Q: The target is a Gcp-like domain-containing protein from Verrucomicrobiota.

Target sequence: MQKTLVIDSSLGTTQVGLGFGMEGDCLTSETPTLESLFQLIDSLLQTHALSLDRLGAIVYCEGPGSTLGIRIACMAIRTWKMLFPTLKIYSYRNLECAWEAMGQPNATLYSPHNQNTLNRLQKIDGRFAWSVIEKATLAVNDSAYFVGPRNDLFSQYCPYSLQALMPFLQDSLMTEKQLCDIDAFVPLLS

Starting minibinder: MSKALRAFLKKFRDEIRESRKKGNGSLEALKNLFRDLIDAFDSARDDGVSEDEVFDAMDEFFDR

A model of the two together, with the target as the first chain:
Amino acid sequence: MQKTLVIDSSLGTTQVGLGFGMEGDCLTSETPTLESLFQLIDSLLQTHALSLDRLGAIVYCEGPGSTLGIRIACMAIRTWKMLFPTLKIYSYRNLECAWEAMGQPNATLYSPHNQNTLNRLQKIDGRFAWSVIEKATLAVNDSAYFVGPRNDLFSQYCPYSLQALMPFLQDSLMTEKQLCDIDAFVPLLS
Amino acid sequence: MSKALRAFLKKFRDEIRESRKKGNGSLEALKNLFRDLIDAFDSARDDGVSEDEVFDAMDEFFDR
């Protein structure tokens, strides 16, 4: 039996999950990814009496978001893939999964990009469209949701928890990665 | 490339090679990598080397 490890260090916390699609056990830490990632993975593996070499796949969030958190996860996964070449690696993007989980077909999702800009996700003609926008030009409507801490710019928020999101990590949201492709997703800047 | 970053990459390469020879778990290699990565970031910051340069050097190591 093979298990899938899920790693999401993209949006302010380190989250790891172990499961098969709609089922999973998740741990979360507010401690920076460099300090917490392996502690969380070790705890999950011990709880389920699994060893690292028994994993069939790793799924990771490629972002966008915390550059340091995502790149640390990518480094760990690249090392794992080198040591276990048959391991399958997949990535997903945080707001795409949140969009599917929220189930609001007209929603536009936003998350922090830098001090003056936001990541924006829309679904246009059945396809996800990513952009980076200036906070100063933001026009918030009833379909706008923020993924992140409460602020004065948004009135609607979308929670972001790997435990709640894992059932929505469907094949259509995931991209298989080879060793050289394991990296962070950075939307185009204007 | 800084002296600290070059030393880190050498140690990382040696850890991977050793893990493959022993057949022991990748978790040990990853634990050593993270301790060394913390040290490399600290040294790089003291030397004025950016986080991006550290990760770029590691990306080059993984590319063939």

A: All structures and binding effects here are computed, and would need experiments to confirm them.

Q: What do the binder substitutions Ser26Ala and Phe55Ser do?

A: Computed binding goes down sharply, and the design has no reliable placement. Ser26 only grazes the target, whereas Phe55 lies against target Leu68, Arg71, Ile72 and Met75, so losing that ring is the likelier cause.

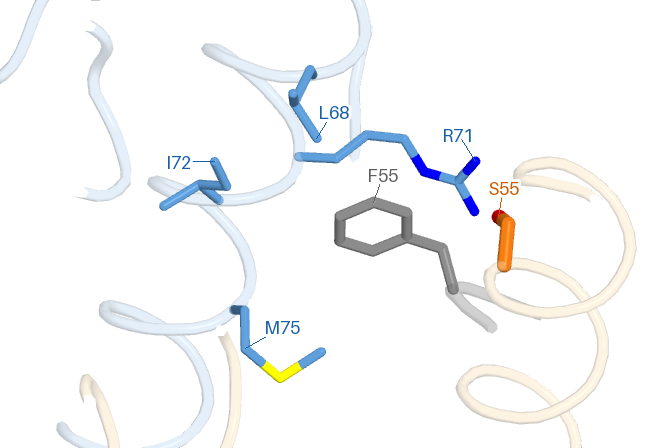
Phe55Ser overlaid on the parent's pose, with the old side chain gray, the new one orange, and target Leu68, Arg71, Ile72 and Met75 blue. Each close-up shows one of several predicted models, with close polar atoms joined by dashes; the discussion ignores those that don't recur across predictions.

Q: What about Ile16Trp, Arg20Phe and Phe62Trp?

A: Predicted binding is weaker, with an uncertain pose. In the parent sequence, Ile16 touches target Leu83, Arg20 hydrogen-bonds to the target's Met82 backbone, and Phe62 covers target Met75, Arg78, Thr79 and Met82. Larger rings may crowd this patch.

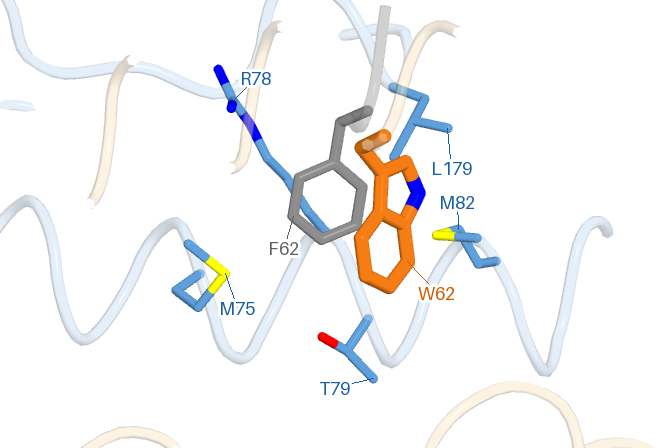
Phe62Trp overlaid on the parent's pose, beside target Met75, Arg78, Thr79 and Met82.

Q: And Phe12Tyr with Arg20Tyr?

A: This pair lowers computed binding. Both sit in the binder's first helix, where Phe12 meets target Thr79. Burying a hydroxyl or losing Arg20's hydrogen bond could be costly, but the pose is too uncertain to tell.

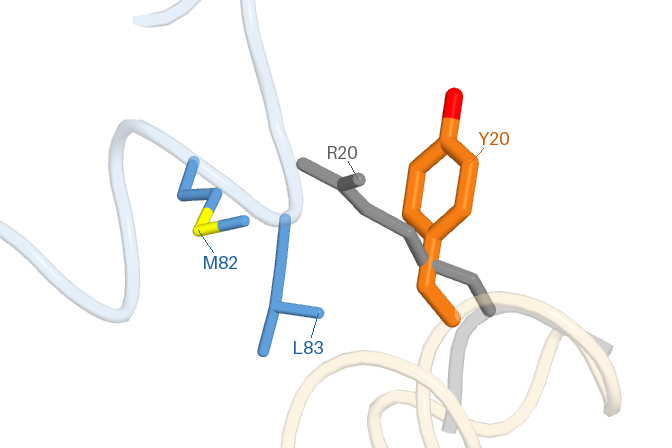
Arg20Tyr with target Met82 and Leu83.

Q: How do Ser26Phe, Leu33Phe and Phe62Thr fare?

A: Predicted binding weakens, and no dependable pose emerges. The new rings replace marginal contacts, while threonine is probably too small to cover Phe62's patch around target Met75 and Met82.

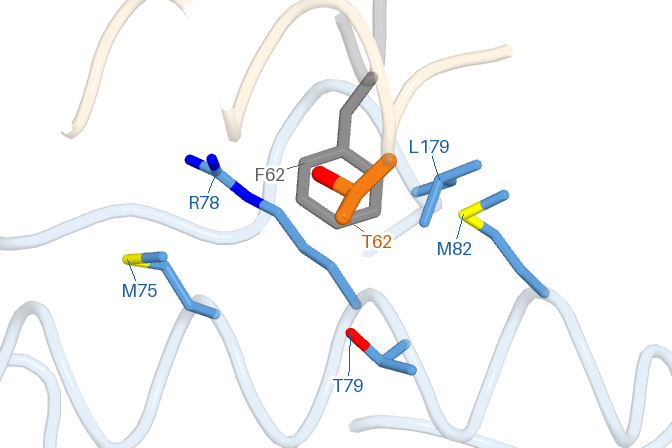
Phe62Thr with target Met75, Arg78, Thr79 and Met82.

Q: What follows from Phe12Ala, Leu30Lys and Phe61Leu?

A: Computed binding falls steeply, leaving the placement unclear. Leu30 nestles against target Phe38, Thr79 and Trp80, where a buried charge would probably be costly. Shrinking the side chains facing target Thr79 and Met82 may also hurt.

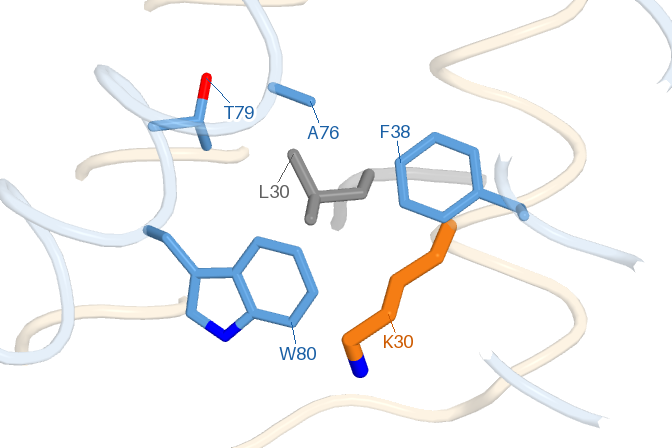
Leu30Lys overlaid on the parent's pose, near target Phe38, Thr79 and Trp80.

Q: And Arg20Ala with Leu37Trp?

A: Predicted binding is about the same, so the parent sequence stays. Unlike the binder's Leu37, which has no steady contact, Trp37 reaches target Leu34, Ile72 and Met75. Ala20 gives up the hydrogen bond to target Met82, so the effects may cancel.

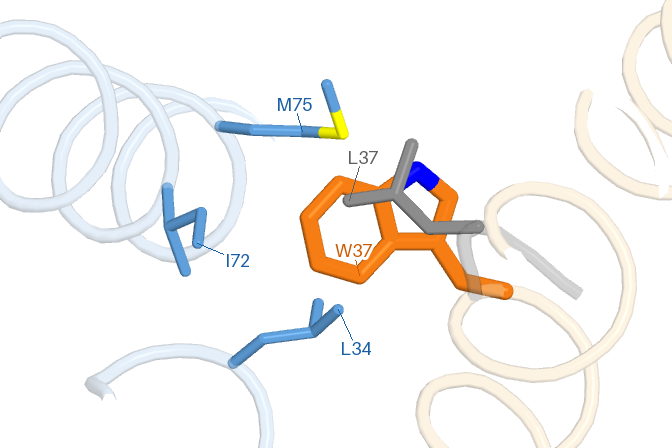
Leu37Trp with target Leu34, Ile72 and Met75.

Q: What do Ile16Trp and Phe55Gln do?

A: Computed binding goes down, without a trustworthy pose. Polar glutamine is probably a poor substitute for the ring against target Leu68 and Ile72, though Trp16 may share the blame.

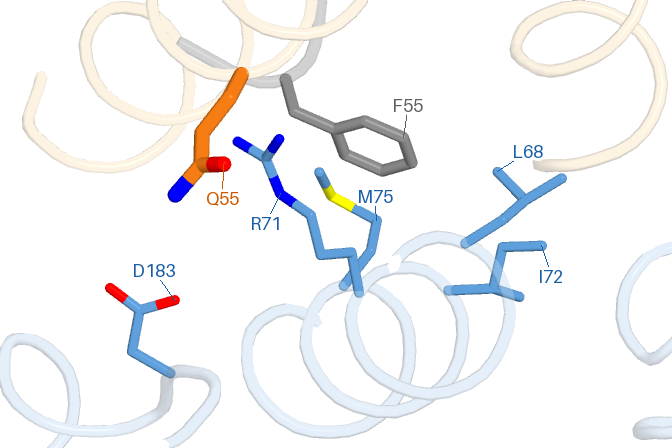
Phe55Gln overlaid on the parent's pose, near target Leu68, Arg71, Ile72 and Met75.

Q: How about Phe34Leu, Leu37Gln and Phe55Glu?

A: Predicted binding is weaker and the placement unresolved. Binder Phe34 rests against target Leu37, Phe38, Ile72 and Ala76. Shrinking it while making positions 37 and 55 polar plausibly erodes the binder's hydrophobic face.

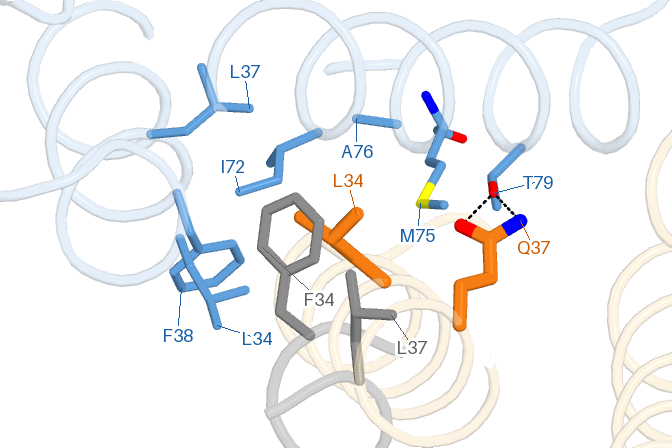
Phe34Leu and Leu37Gln with target Phe38, Ile72, Met75 and Ala76.

Q: And Ile16Glu with Leu33Phe?

A: Computed binding drops, and the pose is doubtful. Glutamate brings a charge where Ile16 meets the target's nonpolar Leu83, a likely mismatch, and Phe33 may be too bulky beside target Thr79.

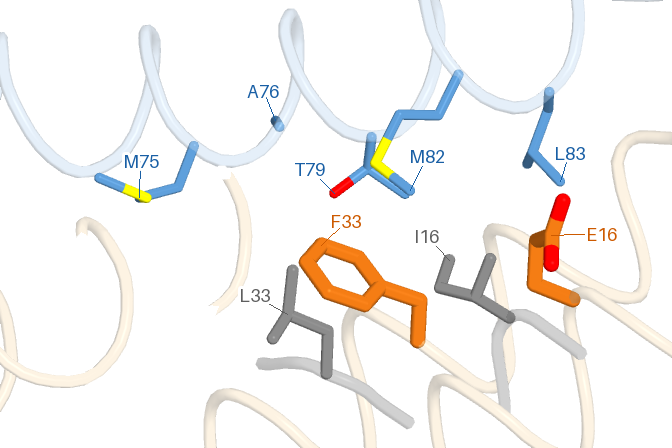
Leu33Phe and Ile16Glu with target Thr79, Met82 and Leu83.

Q: What happens with Phe34Met and Glu51Tyr?

A: Computed binding goes up, and this design becomes the parent sequence. Met34 keeps target Phe38 and Ala76 and reaches Thr79, while Tyr51 leans on target Leu68, which glutamate only brushes. A flexible chain and a ring may fit these largely nonpolar surfaces better, though neither is tested alone. Elsewhere, Leu33 gains target Thr79 and Asp56 loses its salt bridge to target Arg71.

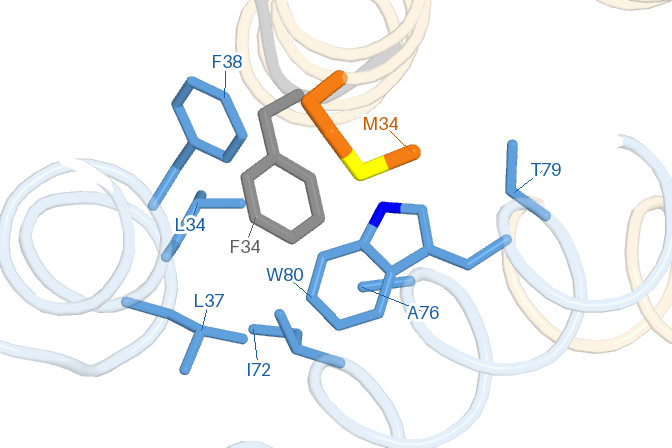
Phe34Met with target Phe38, Ala76, Thr79 and Trp80.

Q: What about Arg20Glu and Met34Phe?

A: Predicted binding is much weaker, with no reliable pose. Restoring the rigid ring may spoil methionine's fit against target Phe38, Ala76 and Thr79. However, the starting design accommodates Phe34, so the charge reversal could matter too, even though Arg20 now only skims the target.

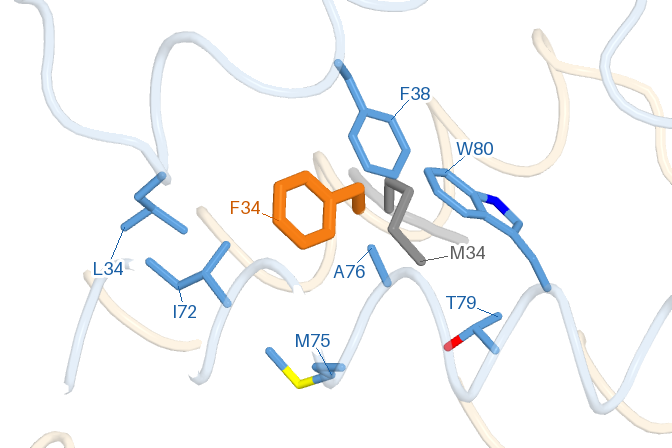
Met34Phe with target Phe38, Ala76, Thr79 and Trp80.

Q: How do Ser26Gly, Leu30Trp and Asp42Arg fare?

A: Predicted binding is stronger, and all three second-helix substitutions carry forward. Leu30 touches target Phe38, Leu52 and Trp80; the broader Trp30 spans target Ile41, Asp42, Leu45, Leu52 and Trp80. Binder Arg42 replaces a glancing contact with a salt bridge to target Glu35. Fuller packing and complementary charge may both contribute, while Gly26 hardly meets the target.

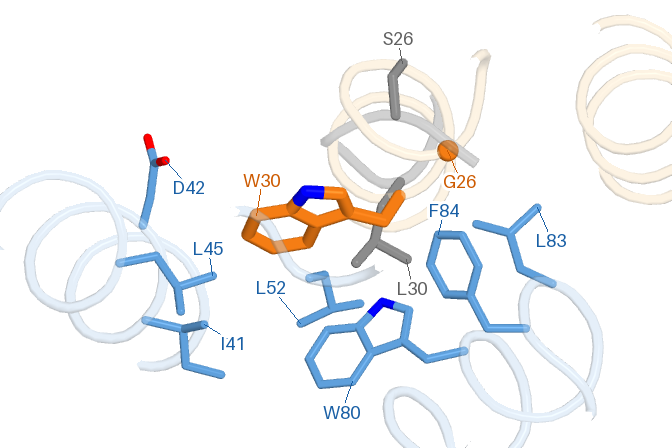
Leu30Trp and Ser26Gly with target Ile41, Leu45, Leu52, Trp80 and Phe84.

Q: And Leu27Gln with Met58Phe?

A: Computed binding rises, making this the parent sequence. In the third helix, Phe58 keeps methionine's contact with target Met75 and adds Arg78, plausibly because a flat ring suits arginine's side chain. Gln27, like leucine, only grazes target Ser51 and Asp53, though it may suit that polar edge better.

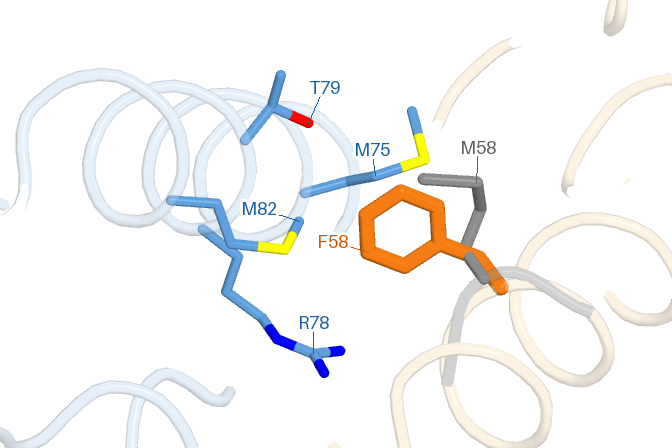
Met58Phe with target Met75, Arg78, Thr79 and Met82.

Q: What do Ile16Val and Lys31Arg do?

A: They bring computed binding down sharply. Val16 still touches target Met82 and adds Leu83, and Arg31 retains lysine's salt bridge to target Asp42. Phe58 loses target Arg78, but the contacts hardly explain so large a fall.

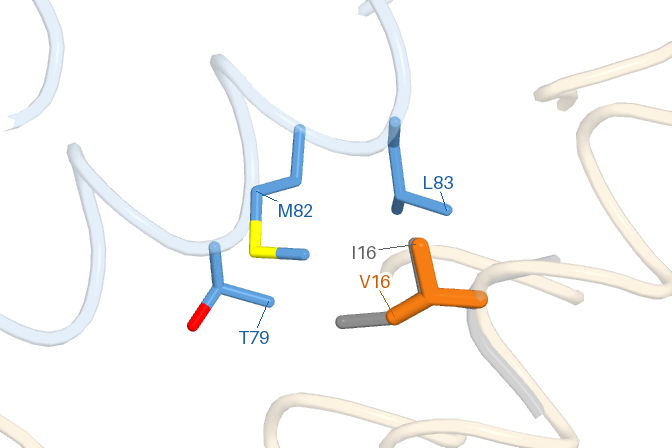
Ile16Val with target Thr79, Met82 and Leu83.

Q: What if Lys31Arg comes with Ile38Val?

A: Predicted binding is weaker. The bridge to target Asp42 persists, but the shorter Val38 trades target Phe38 for Leu34. That may be costly, as may Asp56 and Phe58 losing their hold on target Arg71 and Arg78, respectively.

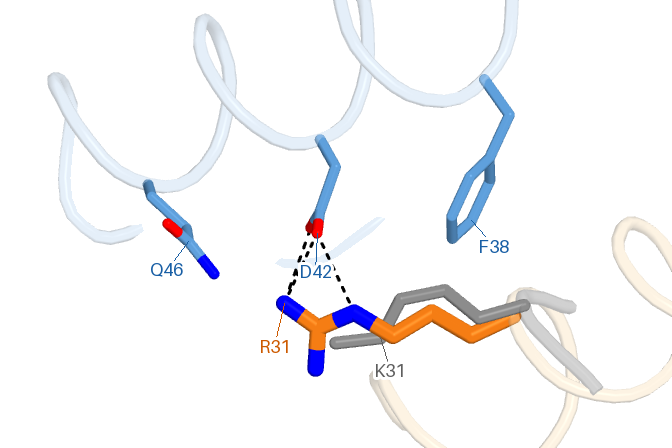
Lys31Arg with target Phe38, Asp42 and Gln46.

Q: And Lys31Arg with Phe41Val?

A: Computed binding is essentially unchanged, and the parent sequence stays. Arg31 keeps the salt bridge and also lies against target Phe38, while Val41 retains target Leu34 but loses Met75. Added packing may offset the losses, which include salt bridges to target Arg71.

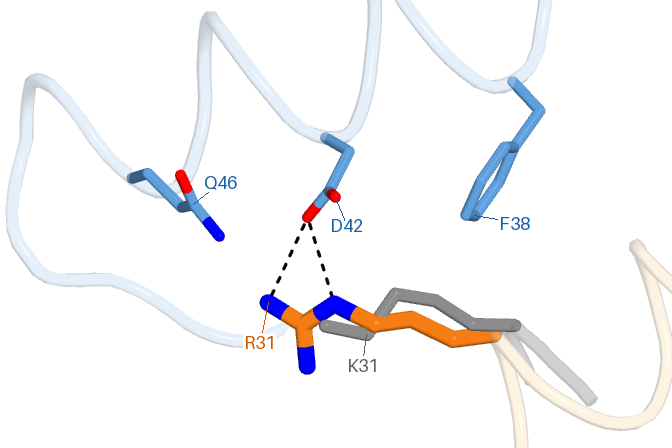
Lys31Arg beside target Phe38, Asp42 and Gln46.

Q: How about Gly25Leu and Ile38Val?

A: Computed binding goes down. Leu25 reaches target Phe84, where glycine has no lasting contact, and Val38 keeps target Phe38 and adds Leu34. These contacts don't explain the decline; Tyr51 losing target Leu34 and Asp56 losing target Arg71 might.

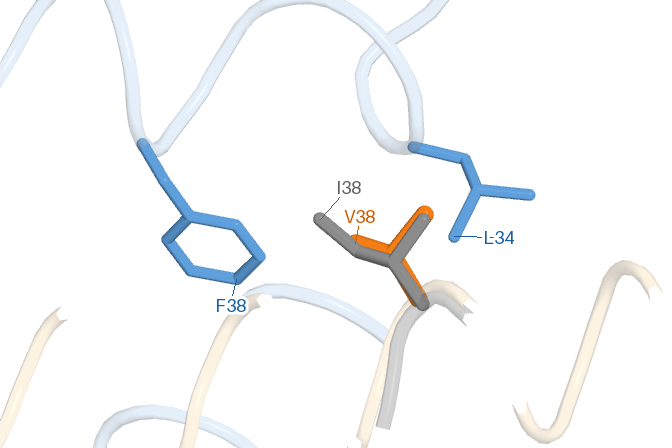
Ile38Val with target Leu34 and Phe38.

Q: What happens with Ile16Val, Gly25Leu and Trp30Val?

A: Predicted binding is far weaker. Val30 touches only target Phe84, abandoning tryptophan's whole patch, and the new contacts of Val16 and Leu25 around target Leu83 apparently cannot compensate. Losing the large ring is a likely cause, though Val16 also appears in another steep fall.

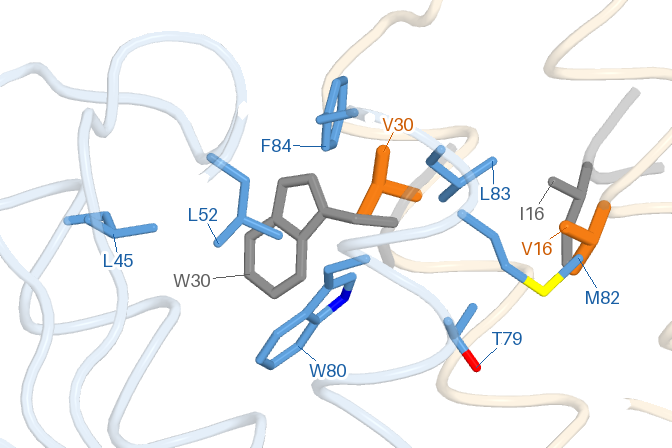
Trp30Val and Ile16Val with target Leu45, Leu52, Trp80, Met82 and Phe84.

Q: Which design comes out best overall?

A: The one carrying Ser26Gly, Leu27Gln, Leu30Trp, Phe34Met, Asp42Arg, Glu51Tyr and Met58Phe. Its predicted binding is far stronger than the starting design's, and its interface is modelled with confidence.

Final sequence: MSKALRAFLKKFRDEIRESRKKGNGGQEAWKNLMRDLIDAFRSARDDGVSYDEVFDAFDEFFDR

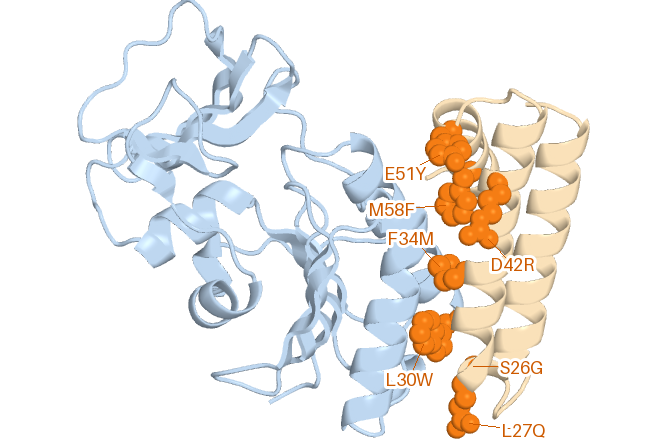
The final complex, with the target pale blue, the binder pale orange, and side chains that differ from the start as orange spheres.

Q: What does this target want from a binder?

A: The predictions favor a broad hydrophobic face on the binder's second and third helices: a large ring at Trp30 against target Leu45, Leu52 and Trp80, flexible Met34 against target Phe38 and Ala76, and aromatic Tyr51, Phe55, Phe58 and Phe62 along the target helix from Leu68 to Met82. Around it, they favor complementary charges: Lys31 and Arg42 for target Asp42 and Glu35, and Asp52, Asp56 and Asp59 for target Arg71 and Arg78.

They disfavor designs with polar residues at binder position 55, lysine or valine at 30, or replacements for Ile16, Ile38 or Phe62. Because the substitutions always come in groups, each single-position preference remains an inference.